The target was a carrier domain-containing protein from Cystobacterineae.

Target sequence: MSIEHPPITQMEQRLAGYWGELLGLQEIGRGDDFISLGGNSLLATMLANRIEDDLGIRPTMGELFNTLGEVATLCEQLVREQAEAGR

Starting nanobody, numbered sequentially rather than by an antibody scheme: EVQLVESGGGVVQPGGSLRLSCAASGFTISSYFLYWYRQAAGIERELIARIDTDGSTRYVDSVKGRFTISRDNSENTMYLQMNSLRAEDTGLYYCAAINIDPYSPDDGPYWGQGTLVTVSS

This is the structural model for those sequences.
Amino acid sequence: MSIEHPPITQMEQRLAGYWGELLGLQEIGRGDDFISLGGNSLLATMLANRIEDDLGIRPTMGELFNTLGEVATLCEQLVREQAEAGR
Amino acid sequence: EVQLVESGGGVVQPGGSLRLSCAASGFTISSYFLYWYRQAAGIERELIARIDTDGSTRYVDSVKGRFTISRDNSENTMYLQMNSLRAEDTGLYYCAAINIDPYSPDDGPYWGQGTLVTVSS
Repeated sequence: MSIEHPPITQMEQRLAGYWGELLGLQEIGRGDDFISLGGNSLLATMLANRIEDDLGIRPTMGELFNTLGEVATLCEQLVREQAEAGR
Repeated sequence: EVQLVESGGGVVQPGGSLRLSCAASGFTISSYFLYWYRQAAGIERELIARIDTDGSTRYVDSVKGRFTISRDNSENTMYLQMNSLRAEDTGLYYCAAINIDPYSPDDGPYWGQGTLVTVSS
């Protein structure tokens, strides 16, 4: 059950919102996998676009085919790297 | 008409080996991301291995060093070589495919029916 492992971090909660909107689901857990929830390349592209629009970073399509928690960890890293490059 | 069919599952003792196959029909695997998942009883499916179109691979920590994913585009088949099997590897093993082109009208995800692997003494 996805609710057994709810999103914990702010990034996980943000991404759960995006996944829910794109996949038509209300409850996304940190261990839920994008492909297992019905994600595909079109939805991954839309997700990447949303992340880029809001956060200024763009994960690759392959990187988005992962669990919510792993994608959140990646996005946190990319945001940190972008902030360092922009200084 | 897209199908993925897993085979090669069976009963094996701890420390043993199995090779799973995932044969694709209705599409050519060369333009697809390919994945192995497993599902133990009472647990949600877990991604365990992936292979990209360029042949690069990734594995979850629990199988790293023991499992090898590969693809053979000429046979339109993906494989999972499983060595040093443990009781916790018992489960139903699925393959999945995602078209790399987001503008393809039929890009998946596509799932096989699963092949059962039982590791017991």

Nothing was measured in the laboratory; all structures and effects on binding are computed predictions.

## Mutant 1: Y35F and S104A

In the Y35F/S104A mutant, the predicted interaction with the target was strengthened. The binder's Phe35, in CDR1, lay against target Ile35 and Phe65 as tyrosine had, so shedding the hydroxyl may have suited these nonpolar neighbours. Position 104 in CDR3 made no lasting contact in either form, while framework Glu44 gained contacts with target Met1 and Ser2. This comparison could not separate the replacements, and both entered the baseline, the best design so far.

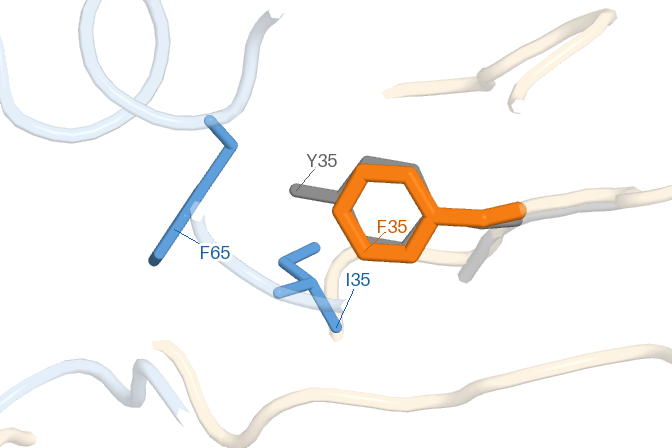
Y35F beside target Ile35 and Phe65, with the old side chain gray, the new one orange and target residues blue. Dashes in these pictures mark polar contacts in a single prediction; a bond that most other predictions lack is treated as absent in the text.

## Mutant 2: D101S and P102L

The CDR3 pair D101S and P102L was evaluated for its effect on binding, and the prediction was strongly unfavorable. Pro102 had rested on target Ser41 and Leu42, whereas leucine only grazed Thr45 and Met61. Position 101 remained marginal, and the binder's Glu44 and Ile98 lost contacts. Proline may have helped hold the loop in place. The baseline was kept.

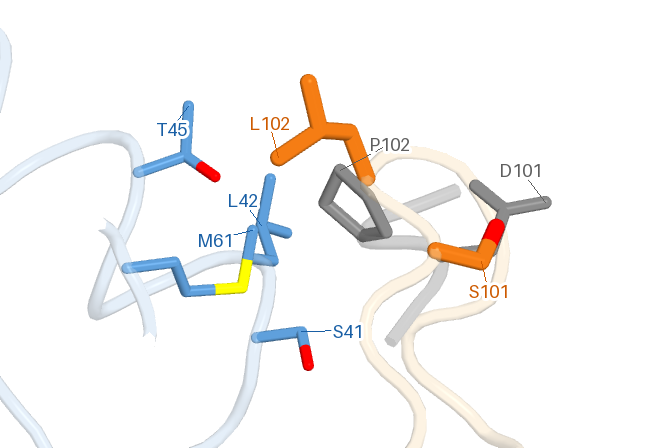
P102L and D101S with target Ser41, Leu42, Thr45 and Met61.

## Mutant 3: R58A

When R58A was introduced into the baseline, predicted binding improved. Arg58 in CDR2 had only brushed target Glu63, and alanine made no persistent contact. The binder's Glu44 and Arg50 lost hydrogen bonds to the backbone of target Ser2 and Phe65, respectively, so the contacts did not explain the gain. Ala58 was carried forward.

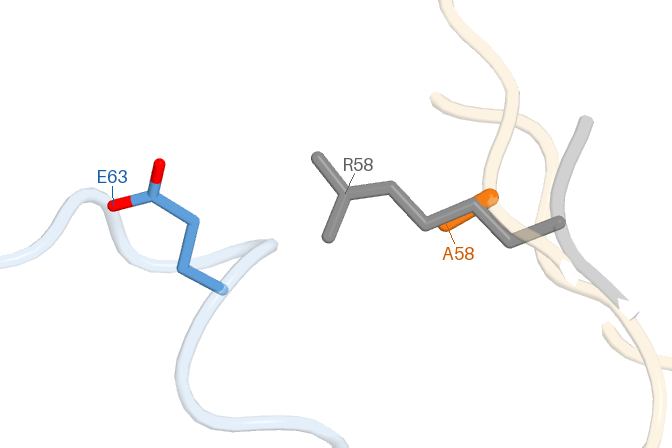
R58A near target Glu63.

## Mutant 4: F35Y

The model suggested that F35Y greatly hindered recognition of the target. Both rings sat against target Ile35 and Phe65, so the likely cost was burying a polar hydroxyl on a hydrophobic surface. This reversal isolated position 35 and supported its part in the first mutant's gain. Phe35 stayed.

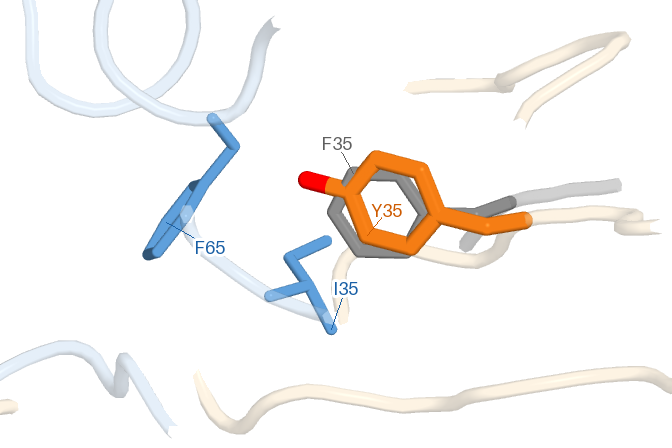
F35Y beside target Ile35 and Phe65.

## Mutant 5: Y103W

In the Y103W mutant, the modelled interaction was preserved. Tyr103 in CDR3 had scarcely reached target Leu42, and the larger tryptophan settled against it. The added hydrophobic contact brought no clear benefit, and the replacement was not adopted.

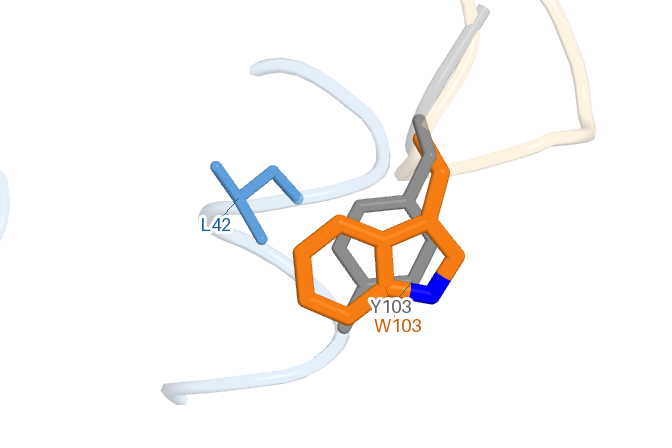
Y103W next to target Leu42.

## Mutant 6: D52T

For D52T, the computed effect on binding was unfavorable. Aspartate and threonine at this CDR2 position both skimmed target Gly62, so the contacts left the decline unexplained. The baseline retained Asp52.

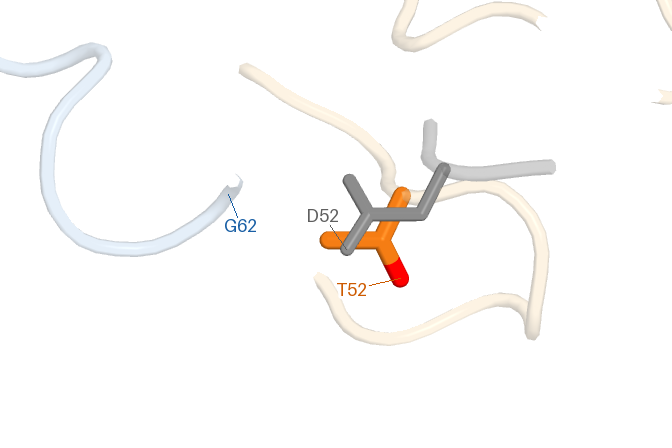
D52T near target Gly62.

## Mutant 7: D101T and P102V

When D101T and P102V were introduced, predicted binding declined. Valine kept proline's contacts with target Ser41 and Leu42, and threonine, like aspartate, hardly met Ser41. Losing the backbone constraint of proline was a possible cause, although the replacements were not tested apart. Neither was kept.

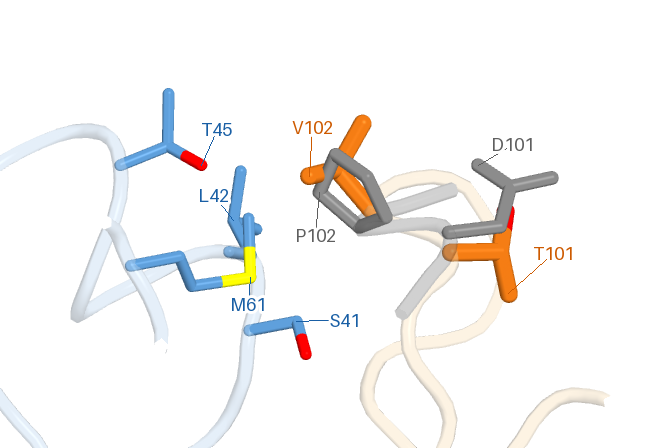
P102V and D101T with target Ser41, Leu42, Thr45 and Met61.

## Mutant 8: P102Y and G108P

The model indicated that P102Y with G108P severely hindered recognition. Tyr102 maintained contact with target Ser41 and Leu42 and added Thr45, while Pro108 gave up glycine's faint contact with target Asn40. Removing one proline and installing another may have strained CDR3. The baseline was unchanged.

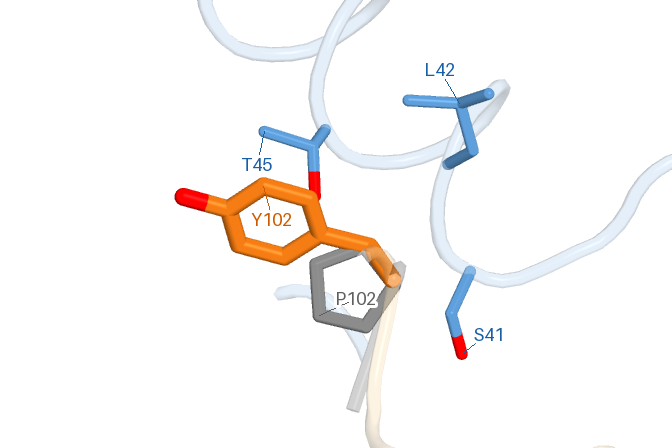
P102Y with target Ser41, Leu42 and Thr45.

## Mutant 9: P109S

In the P109S mutant, the predicted interaction was about as strong as before. Serine at this CDR3 position loosened the contact with target Ile35, and framework Trp111 lost its own contact there. A new backbone hydrogen bond between binder Asp107 and target Asn40 may have compensated. Pro109 remained in the baseline.

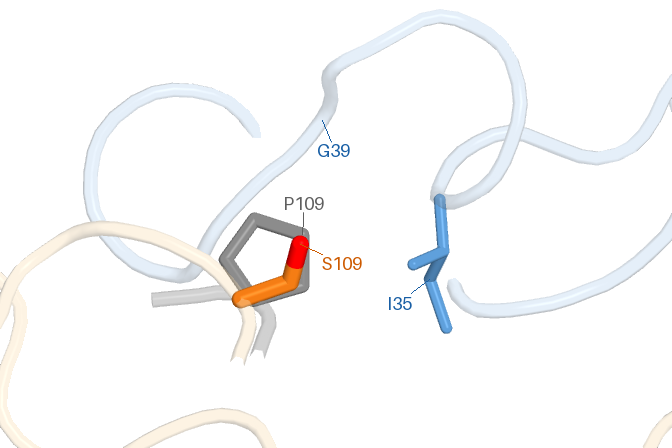
P109S near target Ile35 and Gly39.

## Mutant 10: F35V and R50H

F35V and R50H were evaluated together, and the predicted effect was unfavorable. The short valine lost target Phe65 and only grazed Ile35. In CDR2, Arg50 had hydrogen-bonded to the backbone of target Gly62; histidine bonded instead to the Phe65 backbone and to Asn66. Framework Arg45 and Leu47 gained contacts, but binder Phe33 lost target Met61. The new contacts apparently did not repay the lost hydrophobic packing, and the pair was dropped.

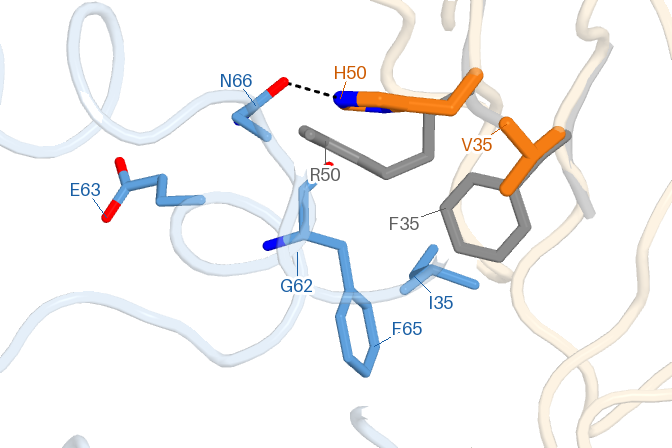
R50H and F35V with target Ile35, Gly62, Glu63, Phe65 and Asn66.

## Mutant 11: P102L and D107S

With P102L and D107S in the baseline, computed binding declined. Leu102 contacted target Ser41 and Thr45 but not Leu42, while position 107 in CDR3 stayed at the fringe of target Asn40. As in the second mutant, leucine forfeited a nonpolar partner, which may have contributed. Neither replacement was retained.

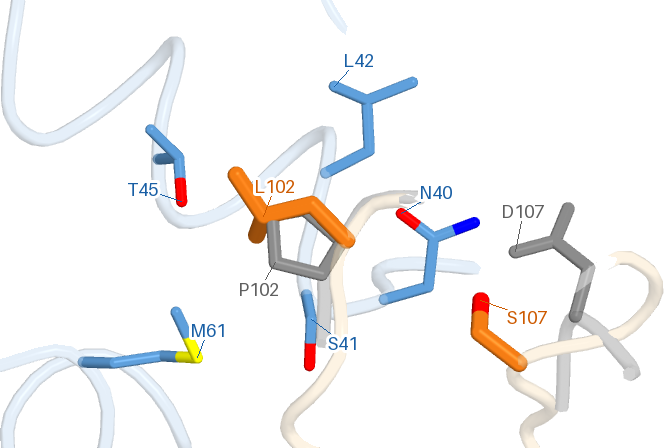
P102L and D107S with target Asn40, Ser41, Leu42 and Thr45.

## Mutant 12: F33W and F35Y

The model suggested that F33W with F35Y sharply hindered recognition. In CDR1, Trp33 kept phenylalanine's contacts with target Met61 and Phe65 but lost Gly62, and binder Ile98 lost target Asn40. Tyr35 still met target Ile35 and Phe65. Because F35Y alone had been very costly, the tryptophan could not be judged separately. Both phenylalanines stayed.

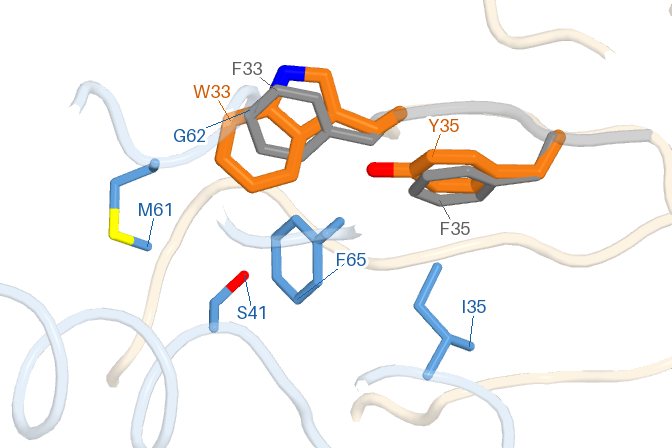
F33W and F35Y with target Ile35, Met61, Gly62 and Phe65.

## Mutant 13: F35Q and D101P

In the F35Q/D101P mutant, the predicted interaction was greatly weakened. The complex could not be modelled reliably, so no new contacts could be assigned. A polar amide in place of the ring that had faced target Ile35 and Phe65 was one plausible cause, and a stiffened CDR3 another. The baseline stood.

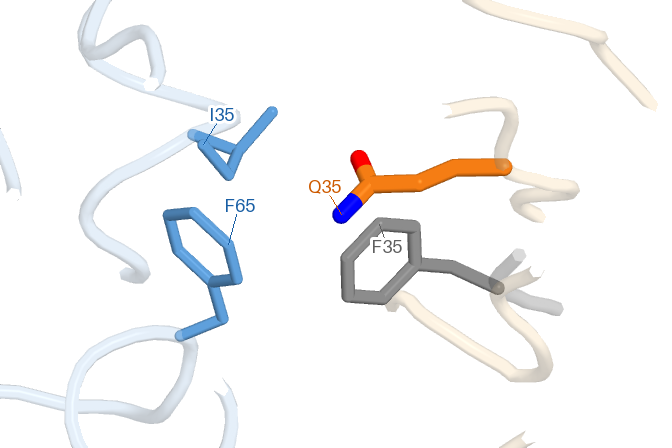
F35Q with target Ile35 and Phe65.

## Mutant 14: A58W and D101S

A58W and D101S were assessed together, and the prediction for binding was favorable. Where alanine had lacked a partner, Trp58 laid its broad ring against target Asn66 and Glu70. Ser101, like aspartate, only brushed target Ser41, but nearby contacts shifted: binder Pro105 gained a backbone hydrogen bond to target Asn40 and packing against Leu42, while binder Pro102 left Ser41. Either replacement could have contributed, and both joined the baseline.

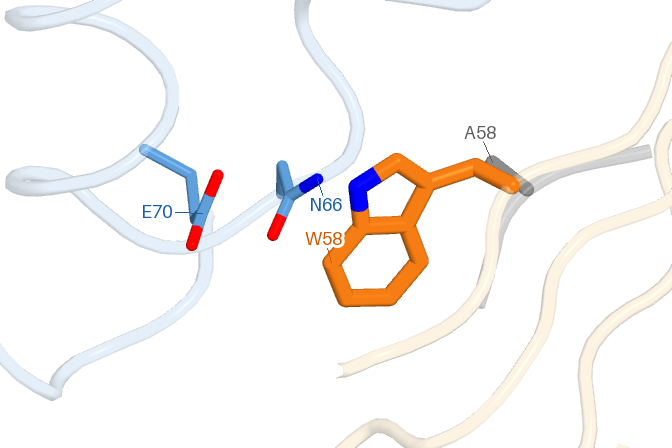
A58W beside target Asn66 and Glu70.

## Mutant 15: F35Q

When F35Q alone was introduced, predicted binding fell steeply. Glutamine still reached target Ile35 but lost Phe65, again suggesting that this patch needed a large nonpolar partner. Phe35 was kept.

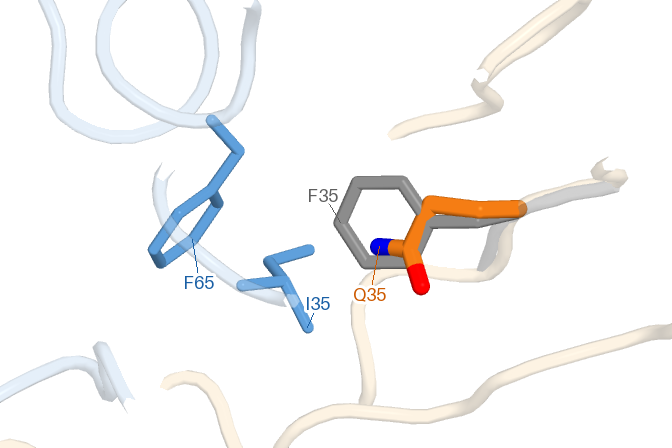
F35Q beside target Ile35 and Phe65.

## Mutant 16: R50H and D52H

According to the model, R50H with D52H greatly hindered recognition. His50 preserved the hydrogen bond to the backbone of target Gly62 but lacked arginine's packing there, and His52 lost aspartate's slight contact with the same residue. Binder Ile100 gained a backbone hydrogen bond to target Ser41. The two rings may have fitted CDR2 poorly, and neither was adopted.

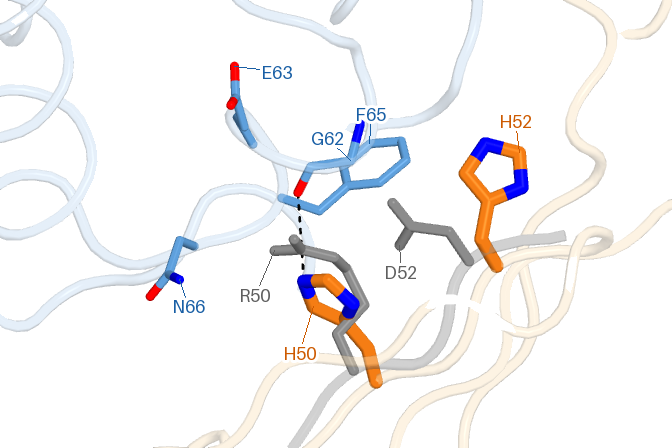
R50H and D52H with target Gly62, Glu63, Phe65 and Asn66.

## Mutant 17: W58I

In the W58I mutant, the computed interaction was much weaker. Isoleucine met target Glu63 instead of Asn66 and Glu70. Binder Pro105 lost its bond to target Asn40 and Pro109 its contact with target Ile35, although Ile100 gained a backbone bond to target Ser41. Hydrophobicity alone seemed insufficient here; the reach and flat face of tryptophan probably mattered. Trp58 stayed.

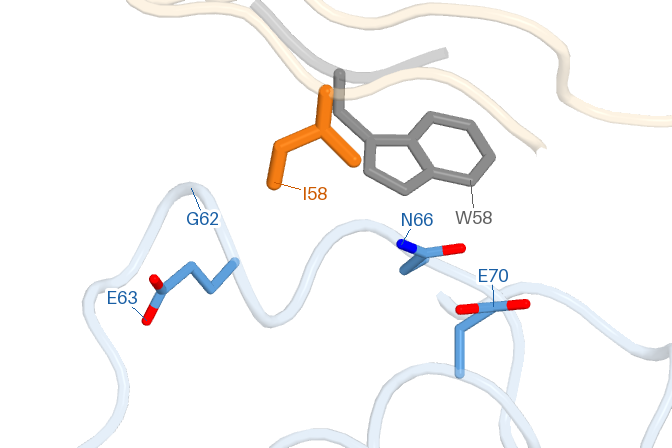
W58I with target Gly62, Glu63, Asn66 and Glu70.

## Mutant 18: I100S and P102F

The CDR3 replacements I100S and P102F were evaluated, and the predicted effect was neutral. Serine, like isoleucine, hardly touched target Ser41 and Met61. Phenylalanine took over proline's contact with target Leu42, while binder Pro109 lost target Ile35. Proline at 102 was thus not indispensable in this setting, but the baseline was left as it was.

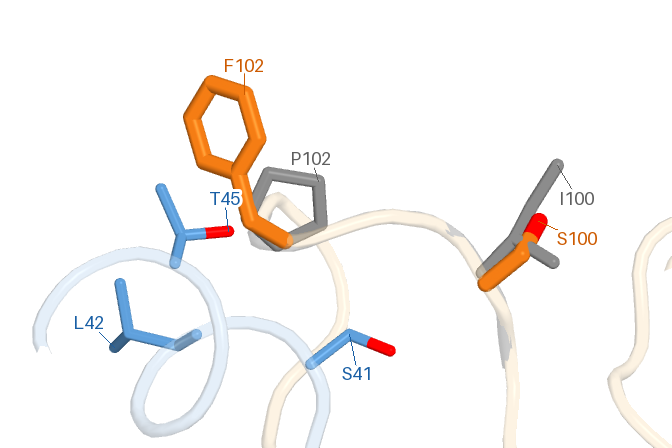
P102F and I100S with target Ser41, Leu42 and Thr45.

## Mutant 19: F35Y and S101D

When F35Y and S101D were introduced, predicted binding declined sharply. Tyr35 retained contact with target Ile35 and Phe65, and Asp101 remained at the edge of target Ser41. Binder Pro105 lost target Asn40 and Leu42 as Pro102 regained Ser41, reversing the earlier shift and suggesting that position 101 influenced the loop's arrangement. The tyrosine alone might have accounted for the decline. Neither replacement was kept.

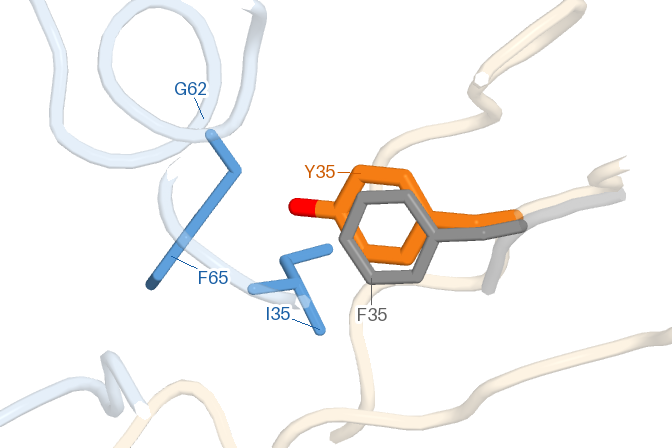
F35Y with target Ile35, Gly62 and Phe65.

## The final design

The best design was mutant 14, which carried Y35F, R58W, D101S and S104A relative to the start. It was predicted to bind far better than the starting nanobody, and its interface was modelled with confidence.

Final sequence: EVQLVESGGGVVQPGGSLRLSCAASGFTISSYFLFWYRQAAGIERELIARIDTDGSTWYVDSVKGRFTISRDNSENTMYLQMNSLRAEDTGLYYCAAINISPYAPDDGPYWGQGTLVTVSS

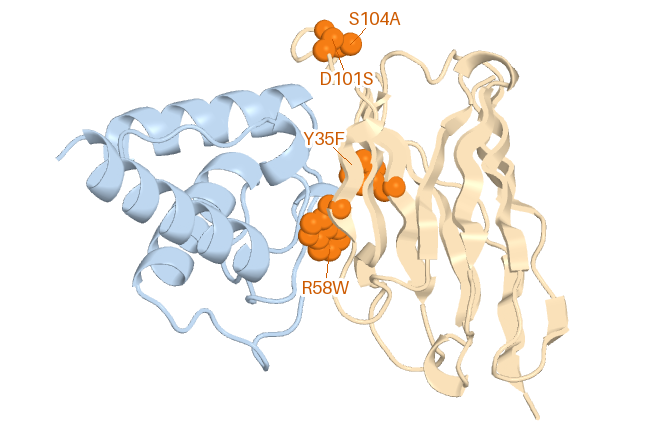
The final complex, with the target pale blue, the binder pale orange and side chains that differ from the start as orange spheres.

The predictions favored a nonpolar surface covering target Ile35, Met61 and Phe65, supplied by the binder's Phe33, Phe35 and Ile98, with Pro109 and Trp111 alongside. The clearest preference was for phenylalanine at binder position 35, where the polar groups of tyrosine and glutamine were very costly. At binder position 58, the predictions favored a broad aromatic side chain reaching target Asn66 and Glu70. They also supported keeping Arg50 and Asp52 near target Gly62, although Arg50 was never replaced alone.

In CDR3, the favored arrangement had backbone hydrogen bonds from Asn99 and Pro105 to target Ser41 and Asn40, with nonpolar contact on target Leu42, possibly helped by a small serine at binder position 101. Binder positions 103 and 109 tolerated the replacements tried, whereas Pro102 was changed only in pairs, mostly at a cost. Above all, the predictions argued against a polar side chain at binder position 35, isoleucine in place of Trp58 and histidines together at 50 and 52.